The target is a xylose isomerase domain-containing protein from Enterobacteriaceae.

Target sequence: MVVTAAYGAEQVRQAGGQRAMLPVIAGAGADGVEIRRELFSSEELLALPALGESIELLGLLACYSAPAALFMPDGTLNPDLTRYLSEASTLNALWLKVSLGHFRDAQPLDALRSLLNASGMALVVENDQTDCGQLAPMQRFQAACREMALPSR

Starting minibinder: RKLILAFQLSFYAKEDFEKKAKEFQELLDDIKEYIDPDNLSVEVSVYLDEDGNEIIAFTIYVYKNN

Here is the predicted structure of the unmutated complex.
């Protein structure tokens, strides 16, 4: 079992950034940290390699989340996904987490597979917490992933 | 083995846990039809939102063989 810790916006702001929270997280005995993209300052976004090194030096695993949907309102793949995958890789994150968004059909899944294969990054897709328990869109996404062999050998 | 994709359903702890667990089981059953059990992992986790409310997340991790 991997125990990860994440902190709210106010706690991170008071500490002076997510890097400042790392010793507290490690001292509390957590196995890893969830880094939240929405909590970065502009300066922190320029210093991702240093943040990734700090996480590793403290013996923590990293997970990365972005406040973004995988599928845009028109059903197309989020154009910023490549950027988020690159940021996750820089942090040496175990995965990138995004919300599902407006999944319509399997058409964009070839592009998604190509991006995941190119980055080597695992993707966690969440039904976002404001729409908790929306089963049907997730079932349709899973079924489309099956049809397209997205989680393939 | 290598993690490639995960499906996560989350909800606030104050919601109907039994209903949410049933919904998660439906999703898991769909995935088990085509993914080898050795390449699946299930996790239940608890998070706090910014206001301190508990969020429960059910996650299905899908792996591929090395």
């Amino acid at each position: 079992m991997v125990v990860t810790a994440a902190y709210g916006a106010e706690q991170v702001r008071q500490a002076g950034g997510q890097r400042a929270m790392l010793p507290v997280i490690a001292g509390a005995g957590a196995d890893g940290v969830e880094i939240r993209r929405e909590l970065f300052s502009s300066e922190e976004l320029l210093a991702l390699p240093a943040l990734g090194e700090s996480i590793e030096l403290l013996g923590l695993l990293a997970c990365y989340s972005a406040p973004a949907a995988l599928f845009m309102p028109d059903g197309t793949l989020n154009p910023d996904l490549t950027r988020y995958l690159s940021e996750a890789s820089t942090l040496n994150a175990l995965w990138l987490k995004v919300s599902l968004g407006h999944f319509r059909d399997a058409q964009p899944l070839d592009a998604l597979r190509s991006l995941l294969n190119a980055s080597g990054m695992a993707l966690v897709v969440e039904n976002d917490q404001t729409d908790c328990g929306q089963l049907a869109p997730m079932q349709r996404f899973q079924a489309a992933c099956r049809e397209m062999a997205l989680p393939s050998r | 083995r290598k993690l490639i994709l995960a499906f996560q359903l989350s909800f606030y702890a104050k919601e109907d846990f039994e209903k949410k667990a049933k919904e998660f089981q439906e999703l898991l059953d769909d995935i088990k039809e085509y993914i080898d059990p050795d390449n699946l992992s299930v996790e239940v986790s608890v998070y706090l939102d910014e206001d301190g409310n508990e969020i429960i997340a059910f996650t299905i991790y899908v792996y591929k063989n090395n």

All structures and binding effects here were computed, not measured, and may be mistaken.

## Mutant 1: L3I, F7A, L9Y

In the binder's first strand, Leu3 rested against the target's Trp95 and Ala122, Phe7 against Met138, Phe141 and Gln142, and Leu9 against Asn127 and Met138. Replacing all three gave a large predicted loss, with no reliable binding pose. Alanine probably left the hydrophobic patch under Phe7 uncovered, though the other mutations may have contributed.

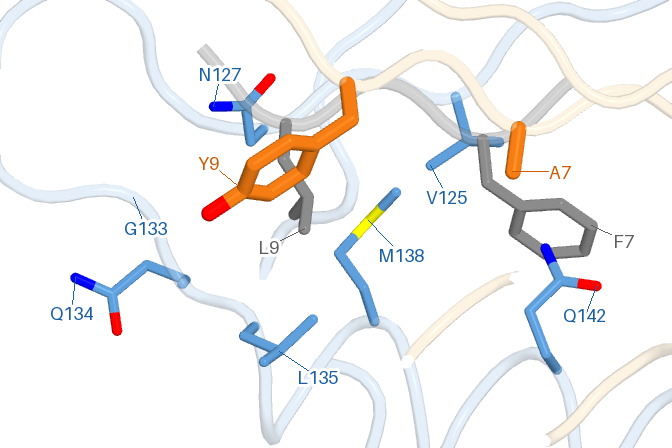
F7A and L9Y near target Asn127, Met138 and Gln142, with old side chains gray, new ones orange and target residues blue. These views use one predicted model apiece and draw its polar contacts as dashes; only those that persist from model to model count as bonds in the text.

## Mutant 2: A6V, F7H, Q8N

Binder Ala6 and Gln8, flanking Phe7, made backbone hydrogen bonds to the target's Leu123, Val125 and Asn127, pairing strand with strand. The mutant was computed to be strongly unfavorable and could not be placed with confidence. Valine may have crowded the pairing, and histidine may have been too polar for Phe7's site.

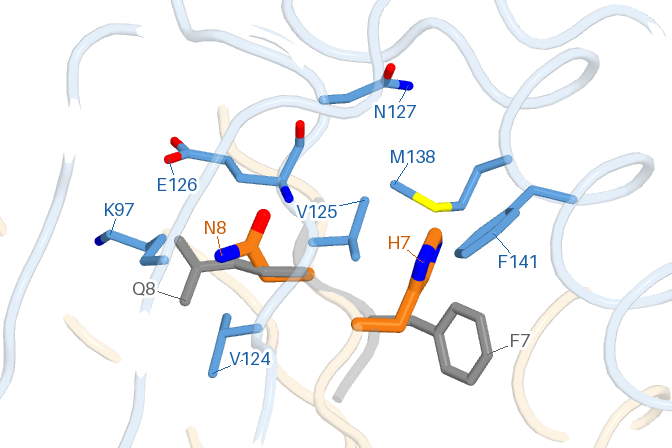
Q8N and F7H, overlaid on the earlier pose, near target Val125, Glu126, Met138 and Phe141.

## Mutant 3: L3P, L5G, E18K

Binder Leu3 contacted target Trp95 and Ala122, and Leu5 contacted Leu123, while Glu18 in the helix had no lasting partner. A large loss was predicted, and the pose became uncertain. Proline lacks a backbone NH and glycine is very flexible, so either could have undermined the strand.

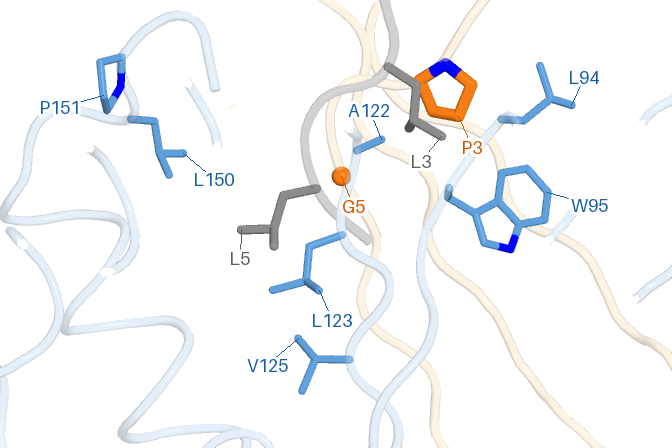
L5G and L3P near target Trp95, Ala122 and Leu123.

## Mutant 4: S10N, Y61H, K64Y

Binder Ser10 only brushed the target around Asn127. In the third strand, Tyr61 lay against target Trp95 and Lys64 had no steady partner. The combination was computed to be unfavorable. Asn10 hydrogen-bonded to target Glu126 and Asn127, and Tyr64 grazed Pro151, but His61 scarcely reached Trp95. Losing that aromatic packing may have outweighed the new bonds.

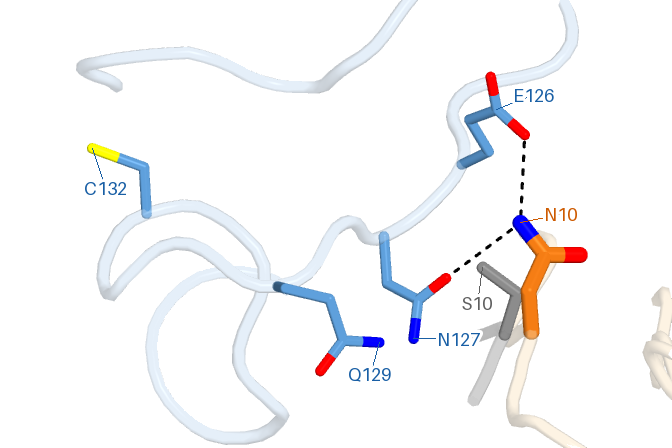
S10N near target Glu126, Asn127 and Gln129.

## Mutant 5: E23D, L27Y, Y34F

Along the binder's helix, Glu23 met target Leu135, and Leu27 met Met138, Gln139 and Gln142. Tyr34 hydrogen-bonded to Gln142 and leaned on Arg146. The result was a predicted loss. Asp23 and Tyr27 kept their contacts, and Tyr27 added a bond to the Met138 backbone. However, Phe34, lacking a hydroxyl, lost Gln142, and binder Glu33 lost its salt bridge to Arg146, which may explain the decline.

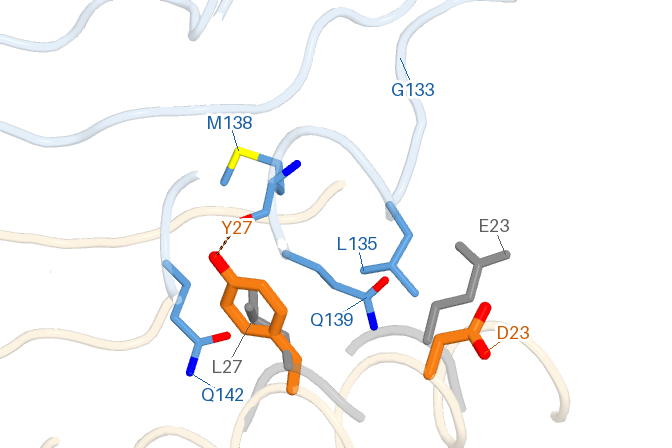
L27Y and E23D near target Leu135, Met138, Gln139 and Gln142.

## Mutant 6: Y12W, E26Q, E50M

Binder Tyr12 touched target Cys132, Glu26 touched Leu135, and Glu50, in a loop, grazed Gly8 and Ala9. Predicted binding was essentially unchanged, and the starting design remained the running best. The new side chains made only faint or fleeting contact, suggesting that the old ones had contributed little.

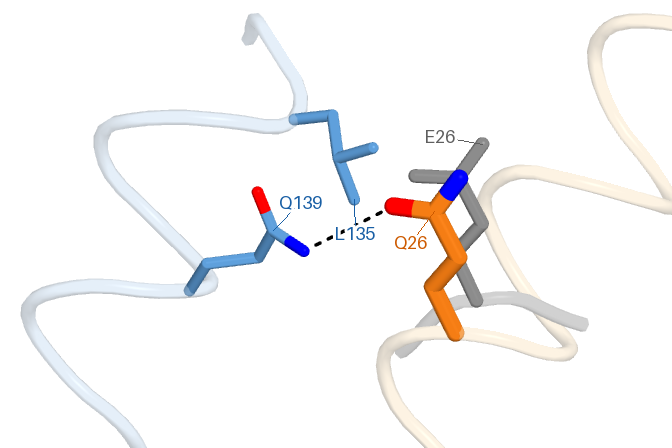
E26Q near target Leu135 and Gln139.

## Mutant 7: L27F, E50D, Y61F

Binder Leu27 sat against the target's Met138, Gln139 and Gln142, Glu50 was at the fringe, and Tyr61 lay on Trp95. This set was computed to be favorable and became the running best. Both phenylalanines kept their predecessors' partners, binder Leu9 reached target Leu135, and Asp50 formed a salt bridge with Arg36. That charge pair is a plausible source of the gain, although it was not tested alone.

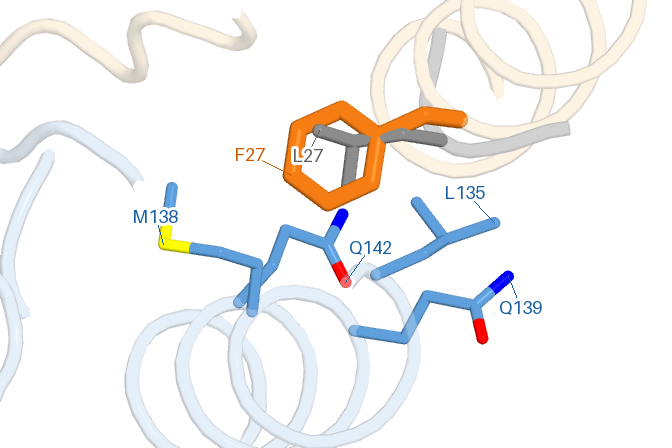
L27F near target Leu135, Met138, Gln139 and Gln142.

## Mutant 8: L3Y, Q8V, Y12N

Binder Leu3 lay against target Trp95 and Ala122, Gln8 paired with the target strand beside Glu126, and Tyr12 by now only skimmed Gln129. The prediction was a large loss. Yet the new residues kept the same partners and Val8 kept the backbone bonds, so the contacts do not explain it.

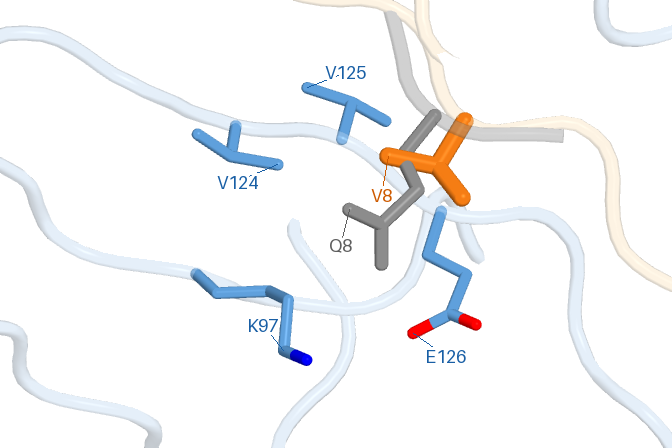
Q8V near target Lys97, Val125 and Glu126.

## Mutant 9: K2E, I4Y, L5V

Binder Lys2 lay loosely by target Gly120, Ile4 paired with Leu123 and touched Pro151, and Leu5 rested on Leu123. These mutations were computed to be highly unfavorable, leaving no dependable pose. Tyrosine may have been too bulky or valine too short, and the charge reversal could also have mattered.

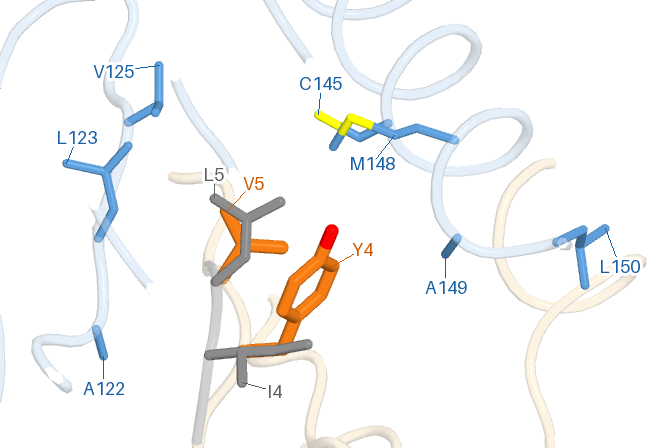
I4Y and L5V near target Ala122, Leu123 and Leu150.

## Mutant 10: Q8N, S10P, Y34W

Binder Gln8 paired with target Val125 and Asn127, Ser10 now hydrogen-bonded to Asn127, and Tyr34 engaged Gln142 and Arg146. A predicted gain made this mutant the running best. Asn8 preserved the pairing, and Pro10 nestled against Glu126, Asn127 and Gln129, with a backbone bond to Gln129. Trp34 still donated a hydrogen bond to Gln142, while its larger ring reached Cys145 and Pro151. Broader packing at both sites probably helped. Q8N had also appeared in mutant 2, so that loss more likely came from its companions.

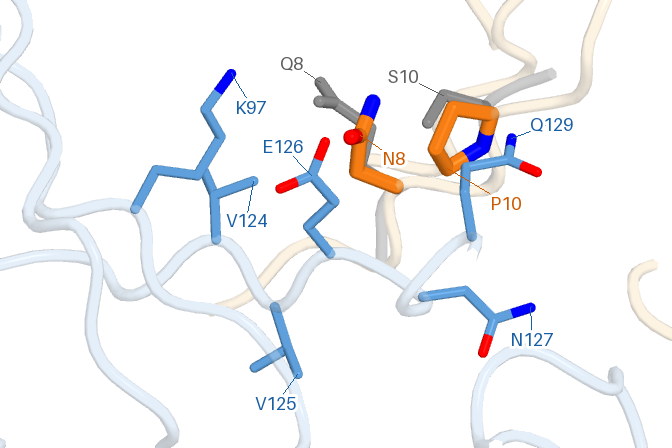
Q8N and S10P near target Val125, Glu126, Asn127 and Gln129.

## Mutant 11: A6Y, E23W, D30S

Binder Ala6 sat against target Val124 within the paired strands, while Glu23 and Asp30 touched the target helix only lightly. The predicted loss was large, and no convincing pose emerged. As with valine earlier, position 6 may have lacked room for a bigger side chain.

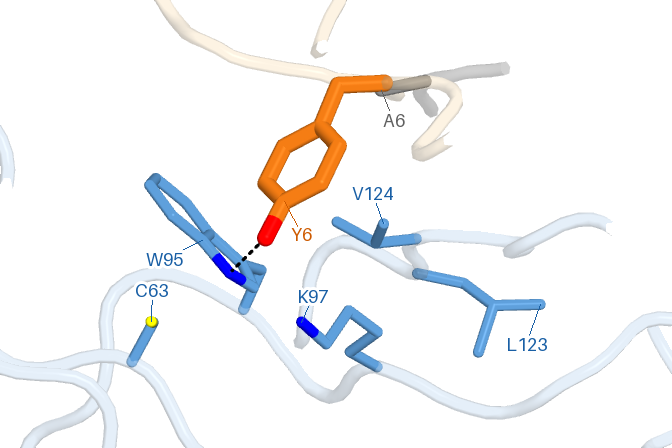
A6Y near target Trp95, Lys97 and Val124.

## Mutant 12: L5H, N8D, D50E

Binder Leu5 contacted target Leu123, Asn8 lay against Glu126, and Asp50 was paired with Arg36. The mutant was computed to be very unfavorable. His5 touched Pro151 instead of Leu123, Asp8 put a negative charge beside Glu126, and Glu50 lost the salt bridge. Binder Trp34 also lost its bond to Gln142. Charge repulsion and the lost contacts could each have contributed.

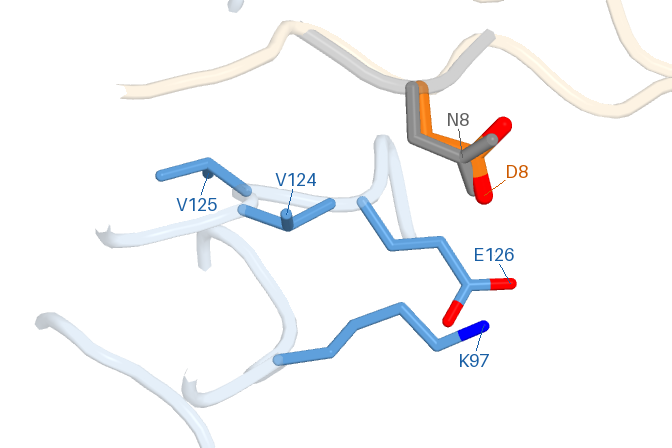
N8D near target Lys97, Val125 and Glu126.

## Mutant 13: I4V, F27L, D30Q

Binder Ile4 touched target Leu123 and Pro151, Phe27 covered Met138, Gln139 and Gln142, and Asp30 hardly reached Gln142 and Arg146. The changes were computed to be favorable, giving a new running best. Val4 and the restored Leu27 kept the same partners. The longer, neutral Gln30 hydrogen-bonded to target Gln139, as binder Glu26 now did too. These bonds may have outweighed the packing lost by binder Leu9 and Trp34.

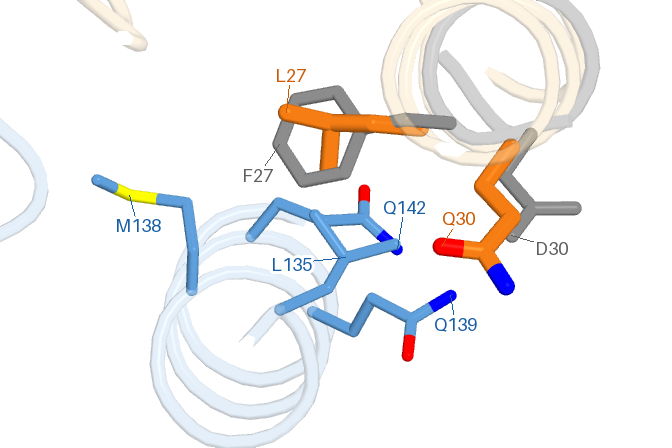
F27L and D30Q near target Met138, Gln139 and Gln142.

## Mutant 14: L5N, E23R, N65R

Binder Leu5 lay against target Leu123 and Pro151, Glu23 met Leu135, and Asn65 had no regular contact. A large predicted loss followed, with the binder's placement uncertain. Polar asparagine probably suited Leu5's hydrophobic site poorly, in keeping with the losses that accompanied glycine, valine and histidine there.

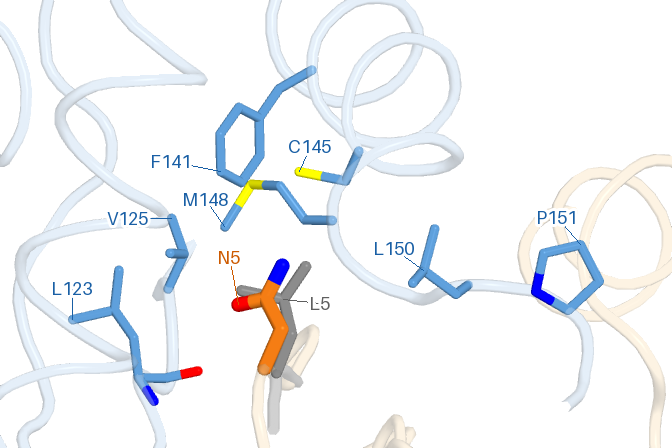
L5N near target Leu123, Phe141 and Pro151.

## Mutant 15: F7W, N8M, L27Y

Binder Phe7 and Leu27 shared the target's Met138 and Gln142, and Asn8 lay beside Glu126. Enlarging all three was computed to be unfavorable. Trp7 added target Cys145, Met8 added Val124, and Tyr27 again bonded to the Met138 backbone. Elsewhere, binder Leu9 regained its packing, but Pro10 lost its packing against target Gln129, Glu23 lost Leu135, and Glu26 lost its bond to Gln139. The extra bulk may have nudged the binder's helix aside.

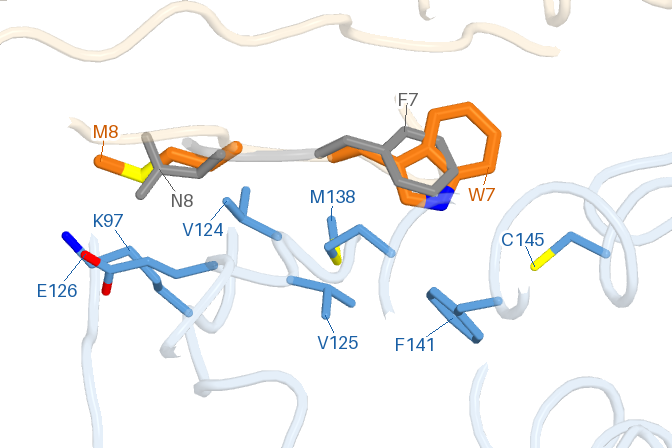
N8M and F7W near target Val124, Glu126, Met138, Phe141 and Cys145.

## Mutant 16: K2N, E23N, I31V

Binder Lys2 hydrogen-bonded to the backbone of target Gly120, Glu23 touched Leu135, and Ile31 touched Gln142. The outcome was a large predicted loss, without a trustworthy pose. The shorter side chains may have fallen short of their partners, but no single cause could be identified.

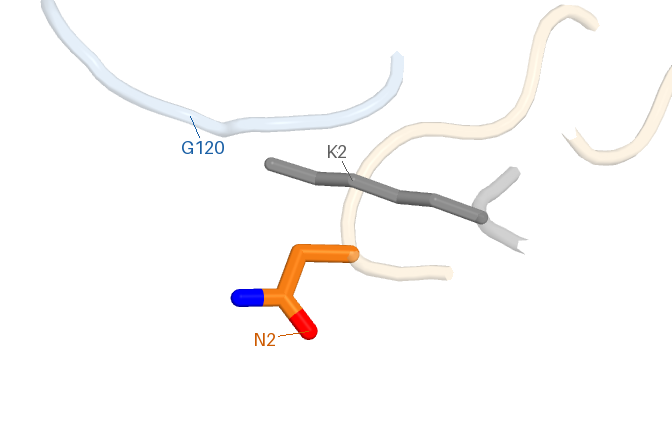
K2N, overlaid on the earlier pose, near target Gly120.

## The resulting design

Mutant 13 was the best overall, with a confidently modelled interface and a large predicted gain over the start. It carried I4V, Q8N, S10P, D30Q, Y34W, E50D and Y61F.

Final sequence: RKLVLAFNLPFYAKEDFEKKAKEFQELLDQIKEWIDPDNLSVEVSVYLDDDGNEIIAFTIFVYKNN

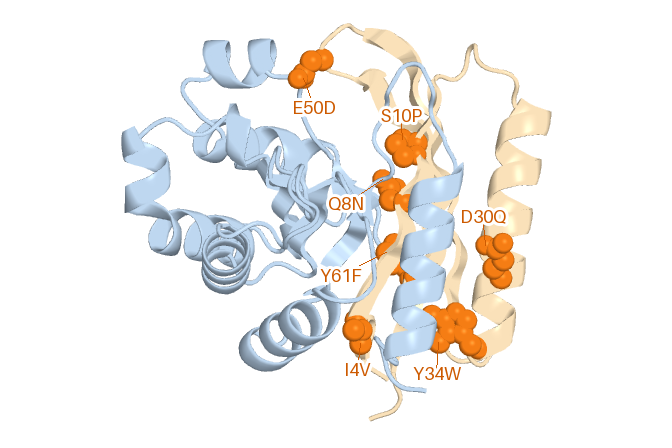
The final complex, with the target pale blue, the binder pale orange and mutated side chains as orange spheres.

## What the predictions favored

The predictions favored a binder strand paired with the target's Leu123 to Asn127 through the backbones of positions 4, 6 and 8. On that strand they favored leucines at 3 and 5, valine or isoleucine at 4, a small alanine at 6, and phenylalanine at 7 against target Met138 and Phe141. Position 8 did best with a neutral amide, and 10 with proline.

On the binder's helix, they favored leucine or phenylalanine at 27, glutamine at 30 to bond with target Gln139, glutamate at 33 facing Arg146, and a hydrogen-bonding aromatic at 34 for Gln142. Farther along, they favored aspartate at 50 for target Arg36 and phenylalanine at 61 against Trp95.

They disfavored bulk at binder position 6, a negative charge beside target Glu126, and tyrosine at binder position 27. Every mutant that replaced binder Lys2, Leu3, Leu5, Ala6, Phe7 or Glu23 was also a predicted loss. Because mutations always came in groups, these preferences remain inferences.